A leucine on a helix near the target's C-terminus sits amid the binding site, where the starting binder reaches both its side chain and its backbone. The target is an Asgard group protein containing a single-stranded DNA binding protein (Ssb)-like OB fold domain, and the binder is a 118-residue nanobody. All structures and outcomes here are computed rather than measured, so read each effect on binding as a prediction.

Target sequence: MPTNICDIQPNTNVDIKARVLMMQPPRTVRSKQGSPLQVAEAILGDSTGRIPLTLWQKQIYLVKVGNVVEITSAYASSFQGITRITLGRTGRLKVIEDPEFPTLHDLLQEIREEDDD

Starting nanobody: QVQLVESGGGLVQAGGSLRLSCAASGSISDNYIMGWYRQAPGKERELVAAIFIGSGFTYYADSVKGRFTISRDNAKNTVYLQMNSLKPEDTAVYYCAAIDPLTFDRYWGQGTQVTVSS

A model of the two together, with the target as the first chain:
């Protein structure tokens, strides 16, 4: 069963289902051997929260903003006080169709607390 | 802290066009989403269009697809909403929002009135 994003703990492997809400443009960094690597950060969301996902090399091109993804065995860690995930060696990411998952509209439309005032 | 100022609202006949502007003070992070929302009398505020600053990806509500276009000018720190083929049901106060994609906290402008007459 997928973990709700709000419940993800650092230093664990997690399975999640989420919508890709944002993708930063890829940038080039260098490996320890000096080879160029492409990296990009995405923001994933569900009805409970948001989480950054780091994507490397060809992983970057697996997803686009608006896709629903199933991710299995992603590794969660803490960096600068923020919980983040990466696929690592064990993680897999699959774009799926899930008509019952919250849409991009639903996630962007949610205006909480402002109407309670 | 981001401050937003909308302009370009007004009264227009059905079928006409308006262009709304949202000028942001200070820098907008490349991570942010800029959105236009509207609120008609007696209705909840609703999302109209959004642009993802980093990627340039755009989103439109079904009610405005094909008629409205969101765009930006990074040099001027400004987002635009071009509204064409306006209908009386587009009448609302239009609000610009800057949206943090991680928290979905929003920073709102004061709004600009758009009135479309028959």
């Amino acid at each position: 069963m997928p973990t709700n994003i709000c419940d993800i703990q650092p230093n664990t492997n997690v399975d999640i289902k989420a919508r890709v809400l944002m993708m930063q443009p890829p940038r080039t960094v260098r490996s320890k051997q000096g080879s160029p690597l492409q990296v990009a950060e995405a923001i994933l969301g569900d009805s409970t929260g948001r989480i950054p996902l780091t994507l490397w090399q060809k992983q970057i091109y697996l997803v686009k903003v608006g896709n629903v993804v199933e991710i299995t065995s992603a590794y969660a860690s803490s960096f600068q006080g923020i919980t983040r995930i990466t696929l690592g060696r064990t993680g897999r990411l699959k774009v799926i169709e899930d008509p019952e998952f919250p849409t991009l509209h639903d996630l962007l439309q949610e205006i909480r607390e402002e109407d309670d005032d | 802290q981001v401050q937003l100022v909308e302009s370009g609202g007004g009264l227009v006949q059905a079928g006409g066009s308006l262009r709304l502007s949202c000028a942001a003070s200070g820098s907008i992070s490349d991570n942010y989403i800029m959105g236009w929302y509207r609120q008609a009398p007696g209705k909840e505020r609703e999302l109209v269009a959004a642009i993802f600053i980093g990627s340039g990806f755009t989103y439109y509500a079904d009610s405005v697809k094909g008629r409205f276009t969101i765009s930006r000018d990074n040099a001027k720190n400004t987002v635009y909403l071009q509204m064409n083929s306006l209908k009386p049901e587009d009448t609302a106060v239009y609000y610009c929002a800057a949206i943090d994609p991680l928290t979905f906290d929003r920073y709102w402008g004061q709004g600009t009135q758009v009135t479309v007459s028959s």

Numbering runs sequentially along each chain and follows no antibody scheme. The leucine is target L108. The nanobody's framework lies along its helix and the following loop, CDR2 covers target L21, M22, V65, L104 and H105, and CDR3 reaches the strand residues I43, R50 and P52. Each mutant is built on the incumbent, the best design so far.

## Mutant 1: F57Y+P101L

CDR2 residue F57 rests on target V65 and L104, while CDR3 residue P101 only grazes target L21, M22, I43 and R50. In predicted binding, this pair of substitutions matches the incumbent, so the starting design stays.

Y57 keeps target V65 but leaves L104, and L101 settles on target I43. Elsewhere, binder F104 loses target L21, and binder R106 loses its hydrogen bond to the target L108 backbone. Gains and losses may simply cancel.

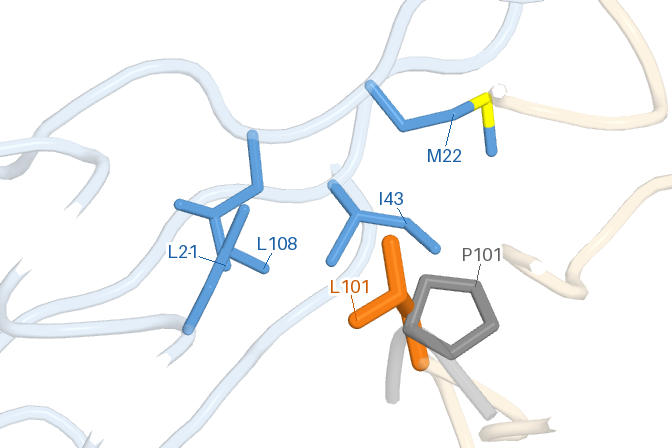
P101L beside target L21, M22, I43 and L108, with the old side chain in gray, the new one in orange and target residues in blue. Only one of the repeated predictions is pictured each time, with dashes for its possible hydrogen bonds; a bond that most other predictions lack is treated as absent in the text.

## Mutant 2: G54D+F57L

In CDR2, G54 brushes target P25, and F57 covers target V65 and L104. With these two mutations, predicted binding gets worse, and neither is kept.

The mutant has no reliable modeled pose, so its contacts cannot be read. A carboxylate beside proline or a smaller hydrophobe at position 57 could each be costly.

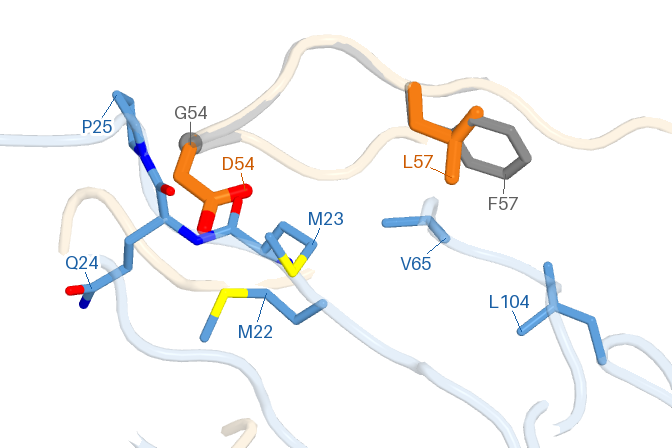
G54D+F57L laid onto the earlier design's pose, with target M22, M23, Q24, P25, V65 and L104.

## Mutant 3: L102Y

CDR3 residue L102 lies against target I43, R50 and P52. With tyrosine here, binding is expected to be about the same, and the incumbent stands.

Y102 instead leans on target E41 and hydrogen-bonds to it. The new interaction plausibly repays the lost packing with little to spare.

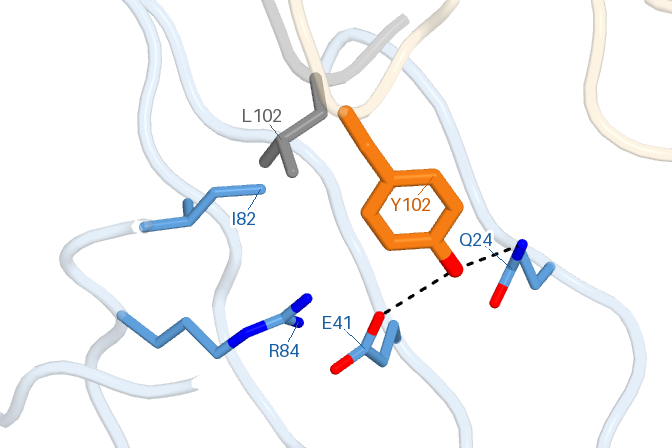
L102Y with the old binder laid onto the new pose, showing target Q24, E41, I82 and R84.

## Mutant 4: G54L

Lacking a side chain, CDR2 residue G54 makes only glancing contact with target P25. The predicted effect of G54L on binding is neutral, and glycine stays.

L54 reaches the target loop residues Q24 and P25, while binder Y59 loses its hydrogen bond to target H105. There appears to be room for a side chain, but no net reward for this one.

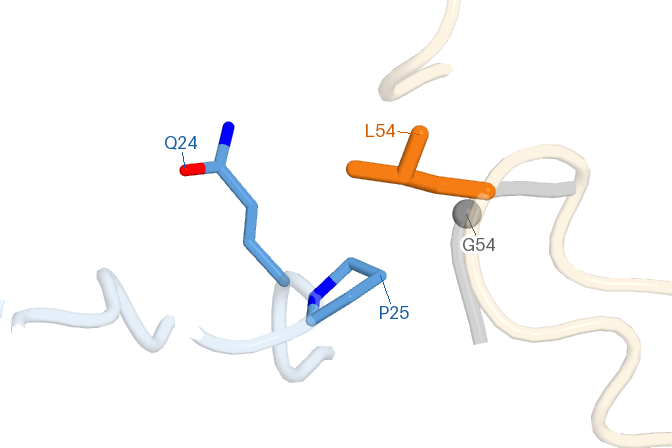
G54L beside target Q24 and P25.

## Mutant 5: F104W

CDR3 residue F104 nestles among target L21, R50, L107 and L108. Computed for F104W: essentially unaltered binding, so phenylalanine is retained.

W104 holds the same partners except target L107. This patch seems to accept either aromatic ring without benefiting from the larger one.

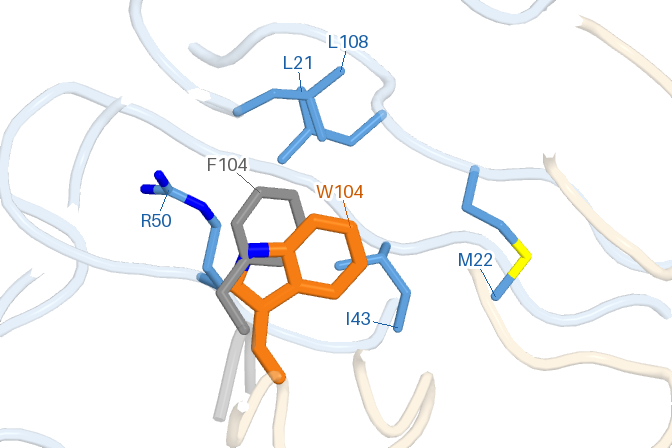
F104W with the old binder laid onto the new pose, showing target L21, M22, I43, R50 and L108.

## Mutant 6: P101L+R106Q

In CDR3, P101 skims target L21, M22, I43 and R50, and R106 hydrogen-bonds to the backbone of target L108 and E110. This set is predicted to outperform the incumbent by a wide margin and replaces it.

L101 now presses on target M22 and L108, while Q106 just reaches target I111 and R112. Binder D30 gains a backbone hydrogen bond to target Q24, binder N31 meets target I43, and binder L47 packs against target Q109. Binder F104 gives up target L21.

Leucine may bridge the hydrophobic faces of strand and helix, and removing arginine may let the loop reseat. P101L brings no net gain alongside F57Y, so neither mutation can take the credit alone.

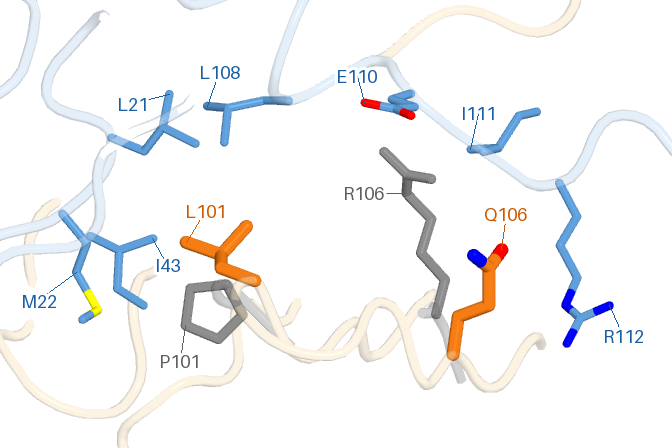
P101L+R106Q with target L21, M22, I43, L108, E110, I111 and R112.

## Mutant 7: D30N+L102V

CDR1 residue D30 has a backbone hydrogen bond to target Q24, and CDR3 residue L102 now sits on target R50, I51 and P52. When it comes to this pair, modeled binding gets worse, and both mutations are dropped.

N30 preserves the bond. V102 keeps target P52 but trades R50 and I51 for I43 and I82. Binder N31 loses target I43, and binder I99 picks up target I111. The shorter valine may fit the strand less well, though D30N could also contribute.

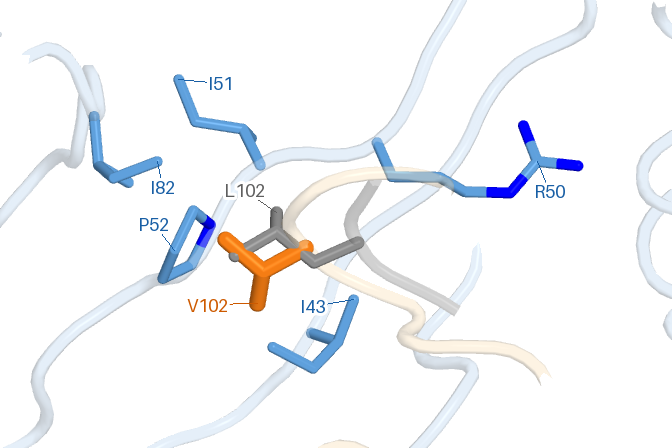
L102V among target I43, R50, I51, P52 and I82.

## Mutant 8: L102D

Binder L102, on target R50, I51 and P52, is exchanged for a charged residue of similar size. Binding is expected to be severely compromised, and leucine stays.

No dependable pose emerges. A likely explanation is that stripping water from a carboxylate on this largely nonpolar patch costs more than the nearby target R50 can repay.

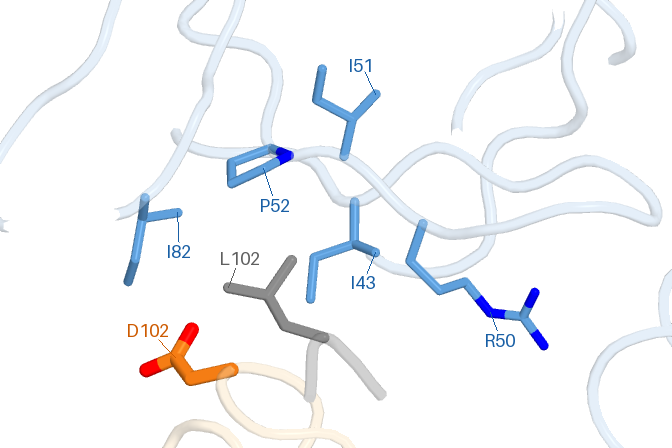
L102D laid onto the earlier design's pose, with target I43, R50, I51, P52 and I82.

## Mutant 9: D105K

CDR3 residue D105 has no consistent partner on the target. The predicted effect of reversing its charge is favorable, and the mutant becomes the incumbent.

K105 lies against target E114, in the acidic C-terminal tail. The swap probably turns electrostatic repulsion into attraction, which suggests that residues just out of contact deserve attention.

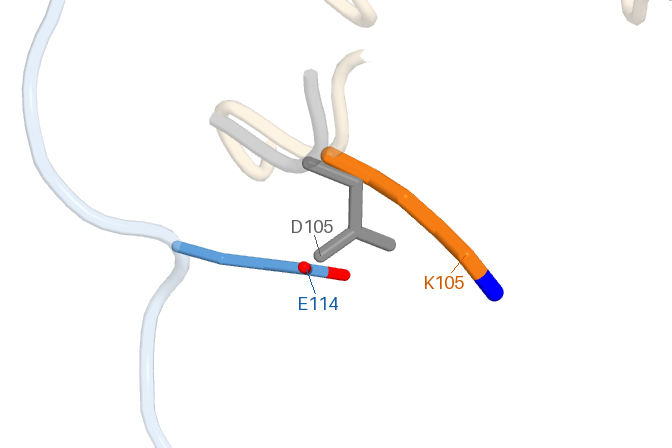
D105K beside target E114.

## Mutant 10: D30S+I33M

In CDR1, D30 makes its backbone hydrogen bond to target Q24, and I33 lightly touches target M22. Computed for D30S+I33M: tighter binding, and both mutations carry forward.

S30 keeps the backbone bond and adds a side-chain hydrogen bond to target Q24, while M33 extends to target L108. A small hydroxyl suits the glutamine amide, and a flexible methionine reaches farther than isoleucine. Either or both may account for the gain.

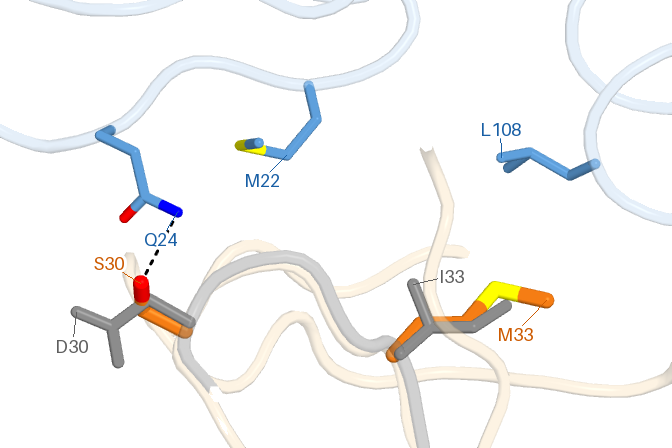
D30S+I33M with target M22, Q24 and L108.

## Mutant 11: S55T

CDR2 residue S55 sits at the fringe of target M23, Q24 and P25. This substitution is predicted to underperform the incumbent by a large margin and is discarded.

T55 contacts target P25, but binder L101 comes off target L108. The added methyl may nudge the nanobody enough to loosen its central packing.

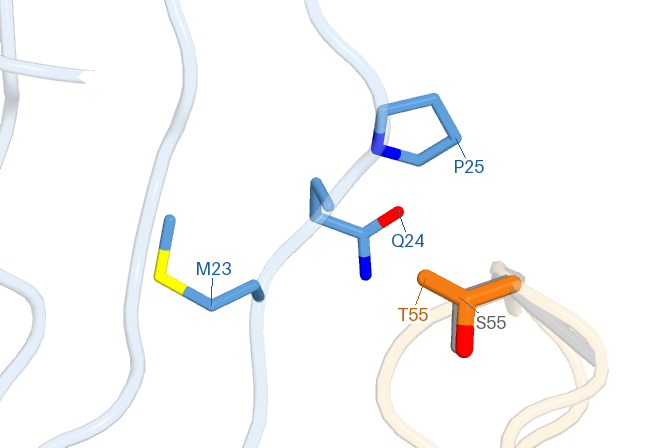
S55T beside target M23, Q24 and P25.

## Mutant 12: S30W+F52Y

CDR1 residue S30 hydrogen-bonds to target Q24, and CDR2 residue F52 is tucked against target M22, V65 and L108. With both enlarged, predicted binding gets much worse, and the incumbent holds.

W30 lies on target Q24 and E41 without serine's hydrogen bonds. Y52 exchanges target V65 for L21, also bonding to its backbone. Binder N31 loses target Q24 and I43, and binder Y59 loses target L104. New contacts from binder R45 to target Q109 and binder L101 to target I43 evidently do not compensate. The cost may lie in the disrupted polar network, a hydroxyl in a greasy patch, or both.

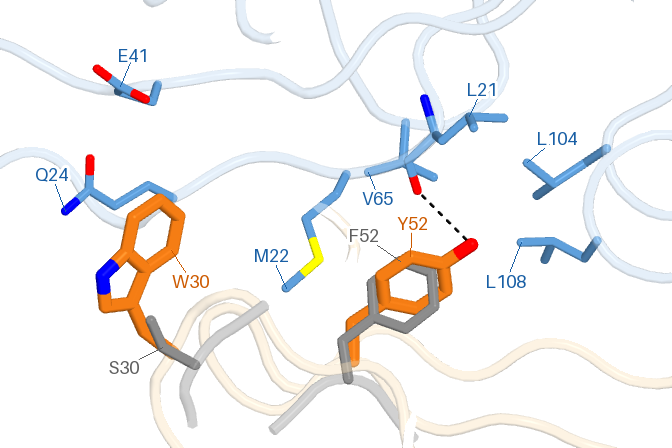
S30W+F52Y with target L21, M22, Q24, E41, V65, L104 and L108.

## Mutant 13: M33L+G54A

CDR1 residue M33 rests on target L108, and CDR2 residue G54 grazes target Q24 and P25. With these mutations, binding is expected to be badly compromised, so neither is adopted.

L33 scarcely reaches target L108, and A54 meets target Q24. Binder S30 loses its backbone bond to that glutamine, and binder L101 loses target L108. The neutral G54L result casts some suspicion on M33L, but it involves another side chain in an earlier design, so the cause remains open.

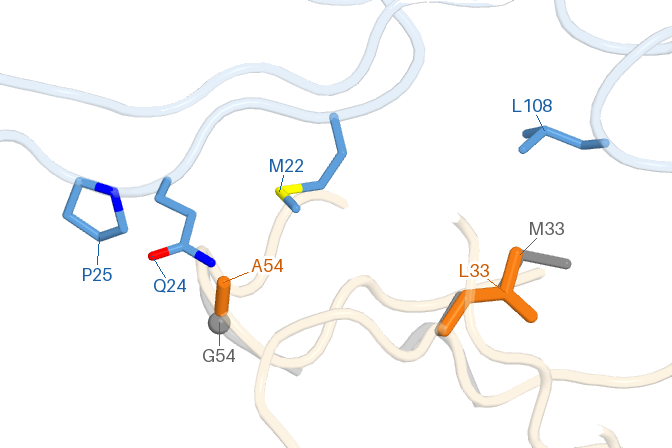
M33L+G54A with target M22, Q24, P25 and L108.

## Mutant 14: N31Q+Y59I

CDR1 residue N31 hydrogen-bonds to target Q24 and touches I43. CDR2 residue Y59 spans target L104, H105 and L108, with a hydrogen bond to the histidine. The modeled effect on binding is strongly detrimental, and the mutant is set aside.

Q31 only brushes target M22 and Q24, and I59 retains just target L104. Binder S30 loses its backbone bond to target Q24, binder Y37 loses target I111, and binder F52 loses target M22, although binder R45 and L47 gain contacts on the helix. The longer amide may overshoot its partner, and isoleucine probably covers less of the helix than a ring does.

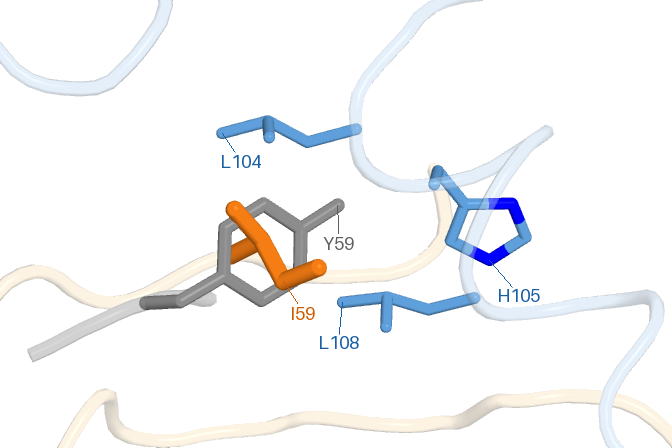
Y59I against target L104, H105 and L108.

## Mutant 15: Y59F

This mutation removes only the hydroxyl of binder Y59, which lies across target L104, H105 and L108 and hydrogen-bonds to H105. Computed for Y59F: tighter binding, making it the incumbent.

F59 keeps the packing without the bond. Binder L47 gains a backbone hydrogen bond to target H105, and binder Y37 moves its bond from the backbone of target L108 to that of Q109. The ring appears to be what matters, and the hydroxyl may not repay the cost of leaving water.

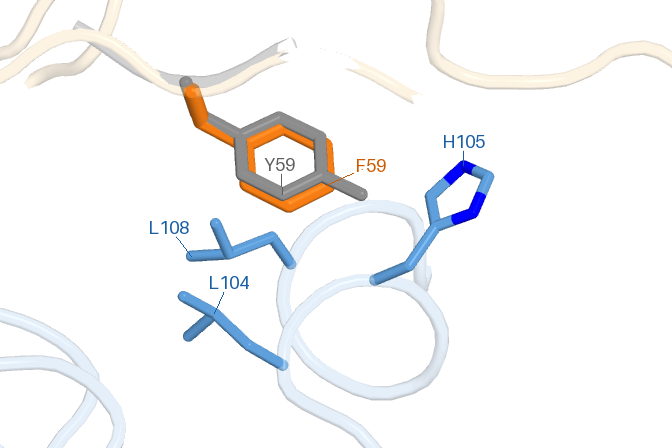
Y59F against target L104, H105 and L108.

## Mutant 16: F57Y+Q106R

CDR2 residue F57 touches target V65, and CDR3 residue Q106 now hydrogen-bonds to the backbone of target R112. This set is predicted to underperform the incumbent and is not kept.

Y57 stays on target V65, and R106 keeps the bond while lying along target I111 and R112. Binder Y37 returns to the target L108 backbone, and binder L102 gains target I82. However, binder L101 loses target L108, and binder K105 loses its salt bridge to target E114. Arginine may shift CDR3 at its neighbors' expense, but its effect cannot be separated from that of F57Y.

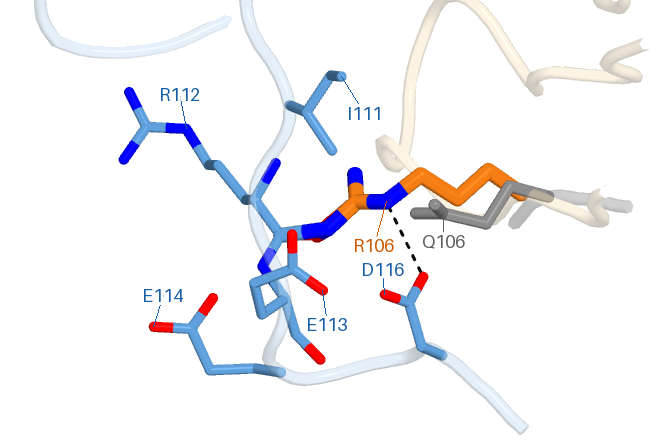
Q106R with target I111, R112, E113, E114 and D116.

## Final design

The best design overall is mutant 15, which carries D30S+I33M+Y59F+P101L+D105K+R106Q. It is predicted to bind far better than the start, and its interface is modeled with confidence.

Final sequence: QVQLVESGGGLVQAGGSLRLSCAASGSISSNYMMGWYRQAPGKERELVAAIFIGSGFTFYADSVKGRFTISRDNAKNTVYLQMNSLKPEDTAVYYCAAIDLLTFKQYWGQGTQVTVSS

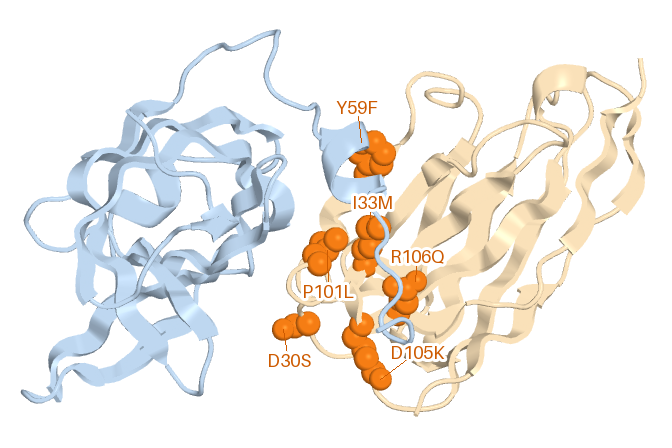
The whole final complex, with the target in pale blue, the binder in pale orange and side chains that differ from the start as orange spheres.

## What the target wants

The predictions favor hydrophobic cover over target L108 and the neighboring M22, V65 and L104. The binder supplies it with a flexible methionine at 33, phenylalanines at 52, 57 and 59, and leucine at 101. Beside this patch, binder L102 fits the target strands at I43 and R50 to P52, with binder F104 also on R50. Tyrosine at 102 and tryptophan at 104 are tolerated in the starting design without gain. Framework Y37, L47 and W108 hold the end of the target helix and I111.

At the edges, the predictions favor matched polar groups: small hydrogen-bonding residues at binder 30 and 31 for target Q24, lysine at 105 for target E114, and glutamine at 106 for the target R112 backbone.

They argue most directly against aspartate at 102 and threonine at 55. Less certainly, because the mutations come in pairs, they disfavor bulk at 30 and 31, leucine at 33, a hydroxyl at 52, loss of the ring at 57 or 59, and valine at 102. Several mutants with weaker predicted binding gain a peripheral contact while binder L101 slips off target L108, so that trade is one to avoid.